# Reading a minibinder interface, one edit at a time

The starting design is a helical minibinder of 68 residues, modelled with its first and third helices against a nucleotide modification associated domain-containing protein.

Target sequence: MSEGHPEFLRILKEMSDLHKKKSADYGVADDIFLNIRQSSDWGVEPWVGAMVRAGDKVVRLKAAASGSELKNEGVEDSLMDLAAYAMIALALYREGKSKNAAN

Starting design: MSEELRERRATFLRFVRLALKYKVKSGEITPEQGERIYKKIADTLEANPEIDDLDSMIKMGDKVIAAN

Predicted complex (target, then binder):
């Protein structure tokens, strides 16, 4: 109940620390959110733009699983990126939902 | 062409289709314009194998959309 899986919790802390390092204001670099918001110029919701990027990480991971014998570092980076894009998508989704509720 | 690139192109083109659908619904473009833009993007990918990452594909898509 209060324990949780130790490696899962460690990864959450790593992502939190990375988020803090990348932002001057809140602990995450705004560059990644800015790039995703720019893709909404195509008329899609910002969280969908994050999902497109997450989808590309899945493409990379499928390729690694089926054809790479020496790309373990690429696998870990791609998994971390996939997780990050999912969290960004959730944040953007919640942001849009809050704006709609306030209006 | 590698299976990875084939899958990346397919994923990107599904995103393009969705984006153009929104532009048609909003009245920004006609359905005919949407089909022309989609085809031009798909043809440009086919003709330019060096466009092989998502960011490059998005940049190319931006240019095609702006020109049409």
């Amino acid at each position: 109940m209060s324990e949780g899986h130790p490696e899962f919790l460690r990864i959450l802390k790593e992502m939190s620390d990375l988020h803090k390092k990348k932002s001057a204001d809140y602990g995450v670099a705004d560059d990644i959110f800015l790039n995703i918001r720019q893709s909404s110029d195509w008329g899609v919701e910002p969280w969908v733009g994050a999902m497109v990027r997450a989808g590309d990480k899945v493409v990379r991971l499928k390729a690694a699983a089926s054809g790479s014998e020496l790309k373990n570092e690429g696998v870990e980076d791609s998994l971390m990126d996939l997780a990050a894009y999912a969290m960004i998508a959730l944040a953007l989704y919640r942001e849009g939902k809050s704006k709609n509720a306030a209006n | 062409m590698s299976e990875e690139l084939r899958e990346r192109r397919a994923t990107f083109l599904r995103f393009v289709r969705l984006a153009l659908k929104y532009k048609v619904k909003s009245g920004e473009i006609t359905p005919e314009q949407g089909e022309r833009i989609y085809k031009k993007i798909a043809d440009t990918l086919e003709a330019n194998p060096e466009i092989d990452d998502l960011d490059s594909m998005i940049k190319m898509g931006d240019k095609v959309i702006a020109a049409n």

Binder residues from both helices gather around the target's Trp42, beside a nonpolar patch that includes the target's Val44 and Val52. Farther along, the binder's Glu7 and Arg8 form salt bridges with the target's Lys62 and Asp56, respectively.

All structures are computed, and every statement about binding is a prediction from a modelled interface, not a measurement. Each step edits the template, meaning the best design so far.

## 1. K23E

The binder's Lys23, on helix 1, rests against the target's Trp42. What does reversing its charge do?

Prediction: The variant ranks worse. It has no reliable pose, so its contacts are unknown. Lysine may suit the electron-rich indole ring better than a negative carboxylate does.

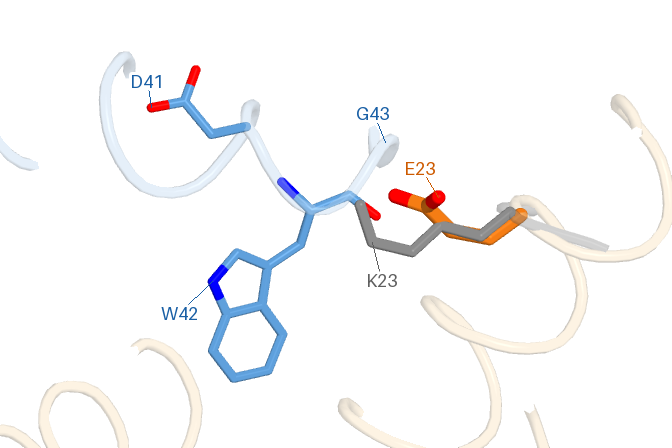
K23E laid onto the template's pose, with the old side chain in gray, the new one in orange and the target's Asp41, Trp42 and Gly43 in blue. Each close-up shows one of several predicted models, with close polar atoms joined by dashes; the text follows the consensus of the predictions, so the two can differ.

## 2. R8D

The binder's Arg8, on helix 1, lies against the target's Asp56 and pairs with its charge. How does aspartate compare?

Prediction: R8D is predicted to weaken binding. The binder cannot be placed with confidence, but the edit plausibly turns attraction into repulsion.

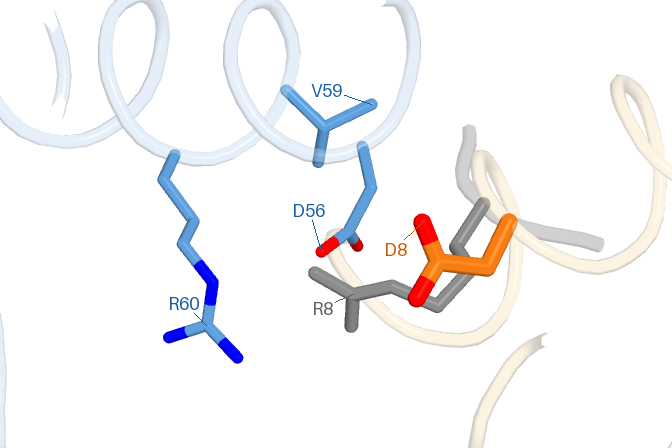
R8D beside the target's Asp56, Val59 and Arg60.

## 3. R8H

What if histidine takes the place of the binder's Arg8 opposite the target's Asp56?

Prediction: This also ranks worse, again without a dependable pose. Histidine is shorter and mostly neutral, so both replacements suggest that the position needs arginine's reach, its positive charge or both.

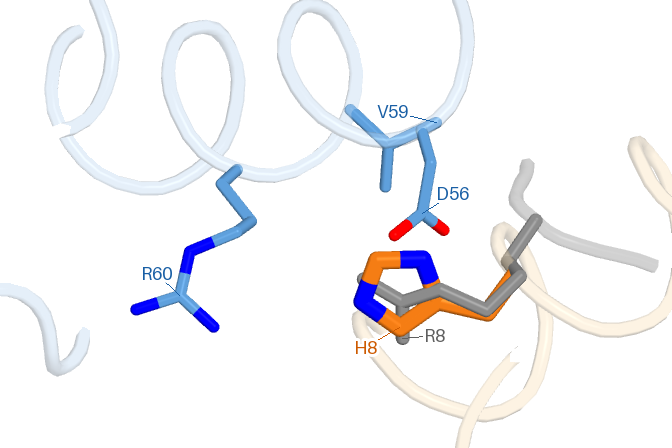
R8H with the target's Asp56, Val59 and Arg60.

## 4. E4N

Early in helix 1, the binder's Glu4 touches the target's Ala63. What follows from a shorter, neutral asparagine?

Prediction: A weaker binder is expected, and its placement is uncertain. Glutamate's charge may complement the target's nearby Arg60.

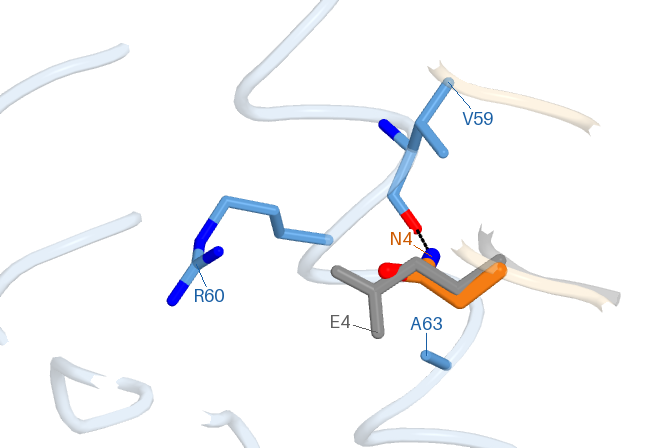
E4N near the target's Val59, Arg60 and Ala63.

## 5. A19F

The binder's Ala19, on helix 1, sets its methyl group against the target's Trp42. How does a phenyl ring fare there?

Prediction: A19F ranks worse and yields no trustworthy pose. The helix probably sits too close to the target here to admit a ring.

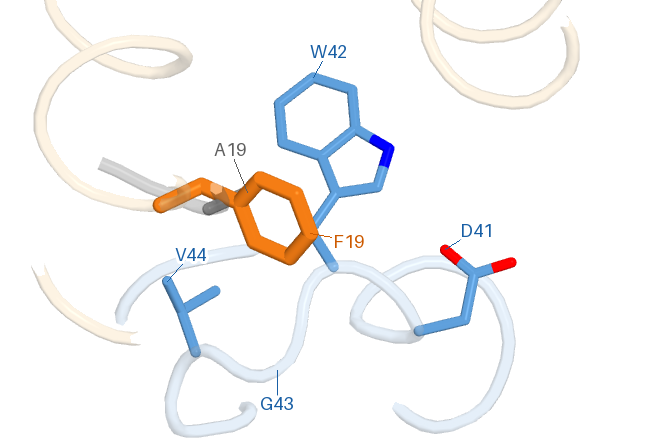
A19F with the target's Asp41, Trp42, Gly43 and Val44.

## 6. Y22K

The binder's Tyr22, on helix 1, leans on Val44 in a target loop. What happens with lysine?

Prediction: The ranking is about the same, and the template keeps tyrosine. Lys22 still meets Val44, suggesting that its hydrocarbon stem can stand in for the ring.

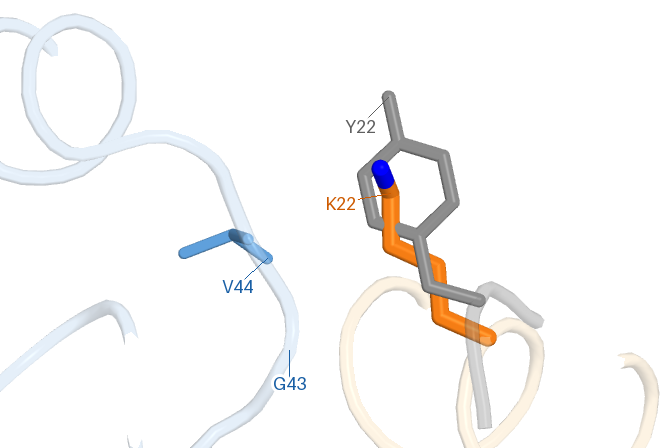
Y22K beside the target's Gly43 and Val44.

## 7. T11L

The binder's Thr11, on helix 1, only grazes the target's Val59. What does leucine change?

Prediction: The variant ranks far better and becomes the template. Leu11 lies against Gly55 and Asp56 of a target helix. Glycine has no side chain, so leucine probably fills a hollow that threonine leaves open. Leucine also favors helices more than threonine does.

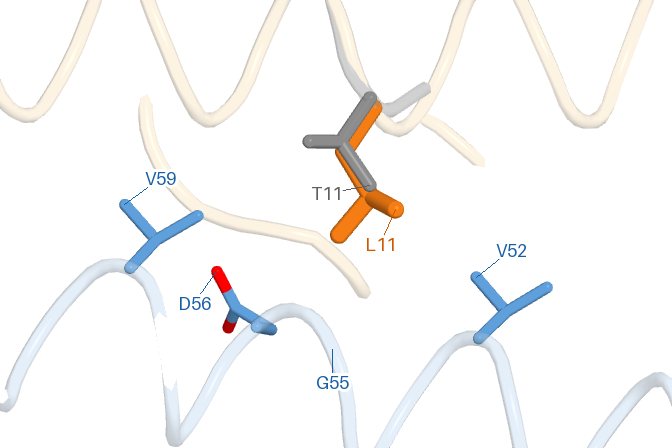
T11L facing the target's Val52, Gly55, Asp56 and Val59.

## 8. F12L

The binder's Phe12, on helix 1, contacts the target's Trp42. How does leucine compare at this position?

Prediction: Binding is predicted to weaken, so Phe12 stays. Leu12 still reaches Trp42, but likely offers less than the broad surface of an aromatic ring.

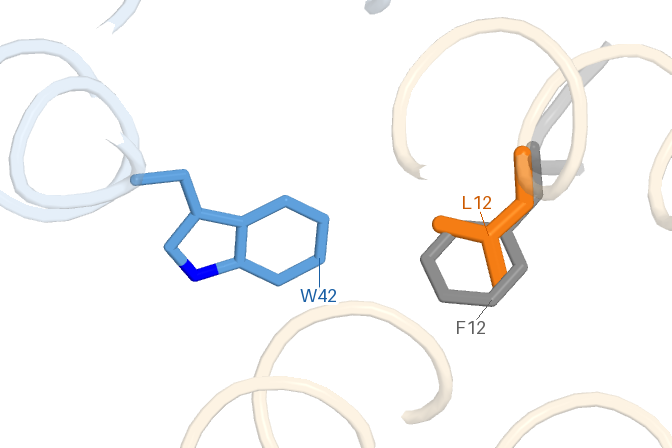
F12L next to the target's Trp42.

## 9. I58L

From helix 3, the binder's Ile58 also meets the target's Trp42. What comes of swapping it for its isomer, leucine?

Prediction: I58L is predicted to strengthen binding and joins T11L in the template. Leu58 has the same partner, so the contacts alone do not explain the gain. Branching farther from the backbone may suit the helix or improve the fit.

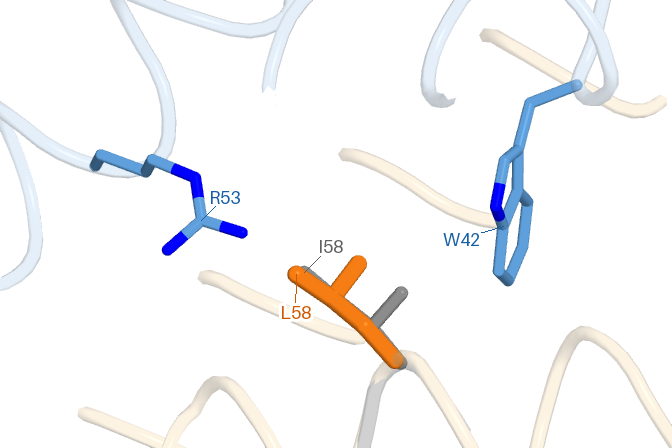
I58L with the target's Trp42 and Arg53.

## 10. E4Y

In the current template, the binder's Glu4 touches the target's Arg60 and Ala63. What does tyrosine do here?

Prediction: It ranks worse and is set aside. Tyr4 keeps those partners and adds the target's Val59. However, the binder's Arg8 no longer nestles against the target's Asp56, and the binder's Lys23 loses a hydrogen bond to the backbone of the target's Asp41. Both E4Y and E4N remove a negative charge near Arg60, a possible shared cause.

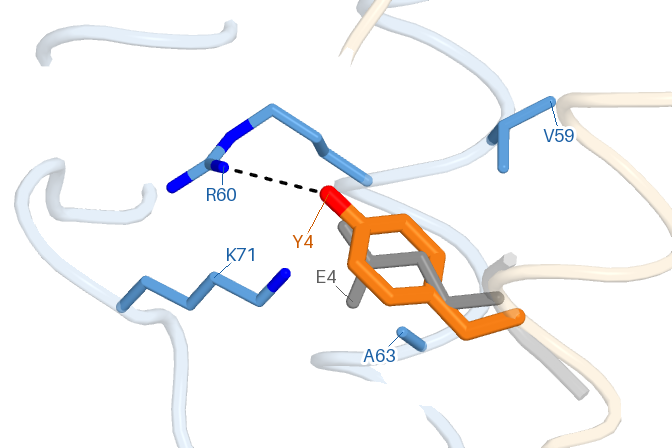
E4Y among the target's Val59, Arg60, Ala63 and Lys71.

## 11. V16W

The binder's Val16, on helix 1, borders the target's Trp42. What is the effect of giving the binder its own tryptophan here?

Prediction: The variant is expected to be a weaker binder, so valine remains. Trp16 touches Trp42, but the binder's Phe12 and Ile65 lose contact with it. The large ring seems to crowd out its neighbors.

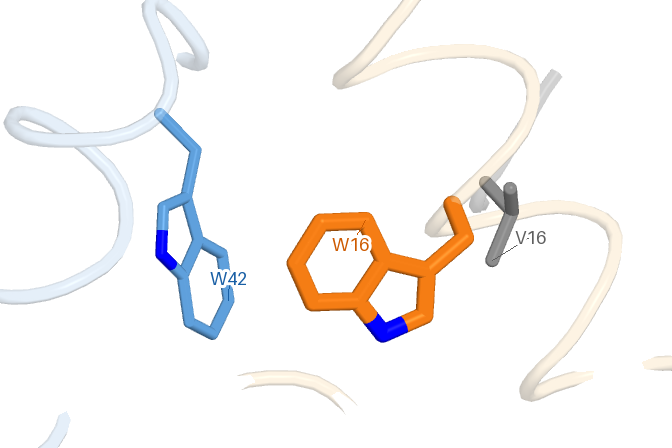
V16W alongside the target's Trp42.

## 12. D62L

The binder's Asp62, on helix 3, hydrogen-bonds to the target's Trp42 in the starting design but only brushes it in the current template. How does leucine fare?

Prediction: D62L ranks better and is carried forward. Leu62 settles against the target's Asp41 and Trp42, probably adding nonpolar cover while removing a negative charge near Asp41. Elsewhere, the binder's Arg8 is no longer close to the target's like-charged Arg60, which may help, while the binder's Leu18 parts from the target's Val44.

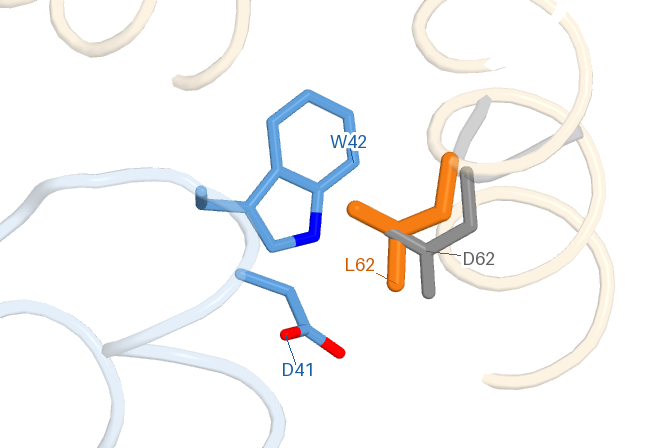
D62L beside the target's Asp41 and Trp42.

## 13. S26R

The binder's Ser26, on helix 1, has no consistent partner on the target. What does a long arginine do?

Prediction: Expected binding is essentially unchanged, and serine stays. Arg26 touches the target's Gly43 and hydrogen-bonds to its backbone. At the rim, the cost of displacing water and ordering a flexible chain may cancel that gain.

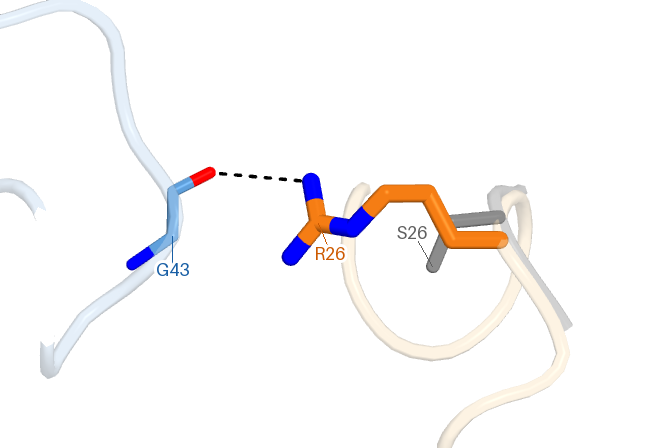
S26R near the target's Gly43.

## 14. E7D

The binder's Glu7, on helix 1, touches the target's Val59 and forms a salt bridge with its Lys62. What if the acid is one carbon shorter?

Prediction: The variant ranks about level with the template, which keeps Glu7. Asp7 preserves both interactions, suggesting that either length serves. The binder's Glu3 gains a salt bridge to Lys62 and its Arg8 reaches Val59, while its Glu4 loses touch with the target's Arg60.

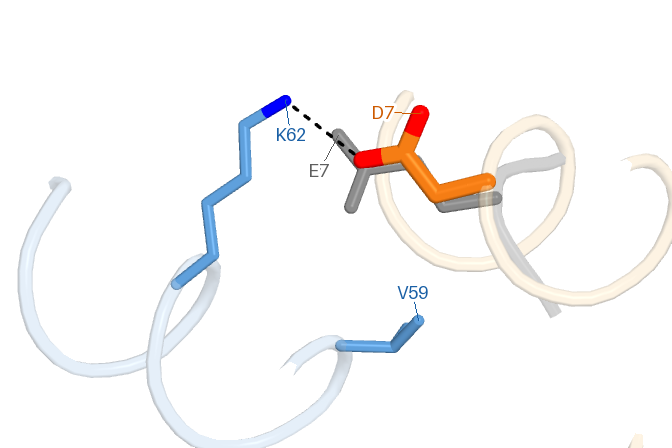
E7D with the target's Val59 and Lys62.

## 15. L54F

The binder's Leu54, on helix 3, lies across the target's Val52, Arg53 and Asp56. How does phenylalanine compare?

Prediction: Predicted binding hardly moves, so leucine is retained. Phe54 keeps Val52 and Asp56 but loses Arg53, while the binder's Leu62 picks up the target's Gln38. The ring appears to redistribute contacts without net benefit.

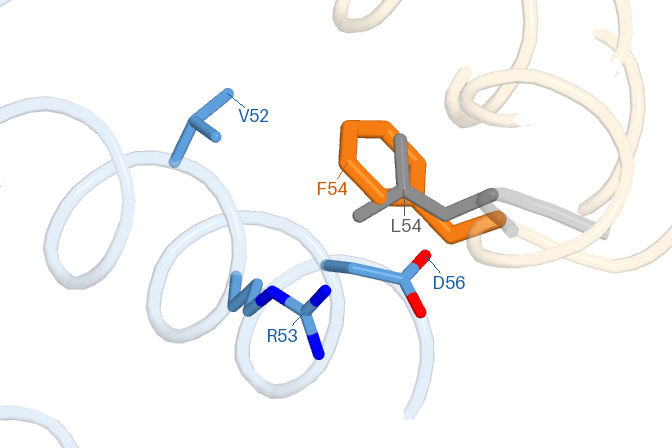
L54F opposite the target's Val52, Arg53 and Asp56.

## 16. L58M

The binder's Leu58 sits against the target's Trp42. What happens with the more flexible methionine?

Prediction: The two rank about equally, and the template keeps leucine. Met58 also meets Trp42, presumably supplying similar nonpolar surface. The binder's Arg8 comes close to the target's positive Arg60 again, with no evident net cost.

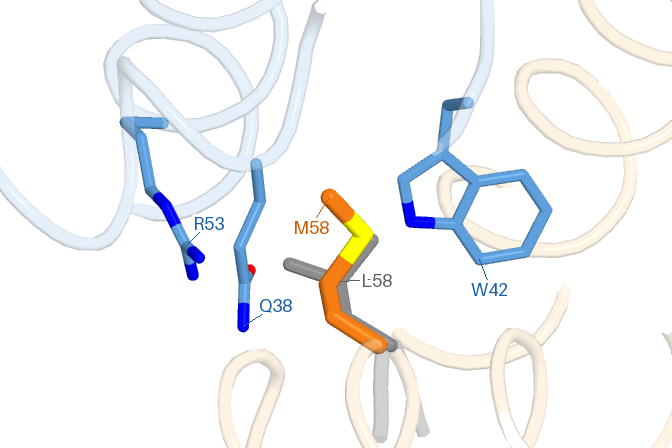
L58M with the target's Gln38, Trp42 and Arg53.

## The resulting design

The best design overall carries T11L, I58L and D62L. It ranks far better than the start, and its interface is modelled with confidence.

Final sequence: MSEELRERRALFLRFVRLALKYKVKSGEITPEQGERIYKKIADTLEANPEIDDLDSMLKMGLKVIAAN

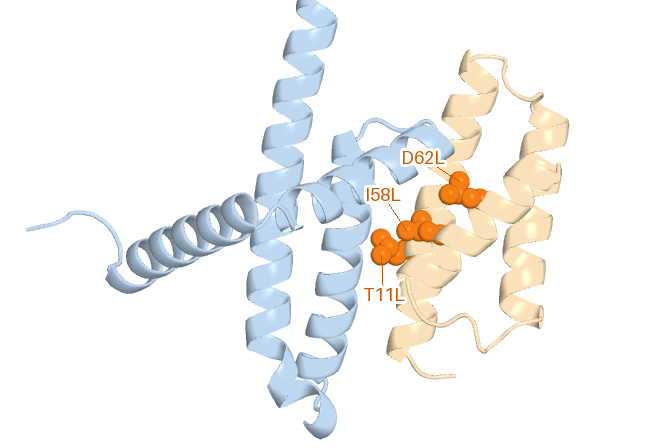
The whole final complex, with the target in pale blue, the binder in pale orange and the side chains changed by T11L, I58L and D62L as orange spheres.

## What this target wants from a binder

The predictions favor a fitted nonpolar cradle for the target's Trp42, built from the binder's Phe12, Phe15, Val16, Ala19, Leu58, Leu62 and Ile65. Among the side chains tried, they prefer an aromatic ring at 12, compact residues at 16 and 19, leucine or methionine at 58, and leucine over aspartate at 62.

Along the adjoining target helix, they favor a leucine at binder position 11 reaching the target's Gly55 and Asp56, the largest predicted gain from one edit. The binder's Phe15 and a leucine or phenylalanine at 54 cover the target's Val52.

They also favor complementary charges: the binder's Arg8 opposite the target's Asp56, and its Glu4 near the target's Arg60. Either acid at binder position 7 pairs with the target's Lys62, and the binder's Asp55, never edited, pairs with the target's Arg53.

Binder positions 22 and 26 accept the long, positive side chains tried, with no predicted gain. The changes to avoid, by these predictions, are bulky rings at 16 or 19, loss of the ring at 12, loss of the original charge at 4 or 8, and glutamate at 23.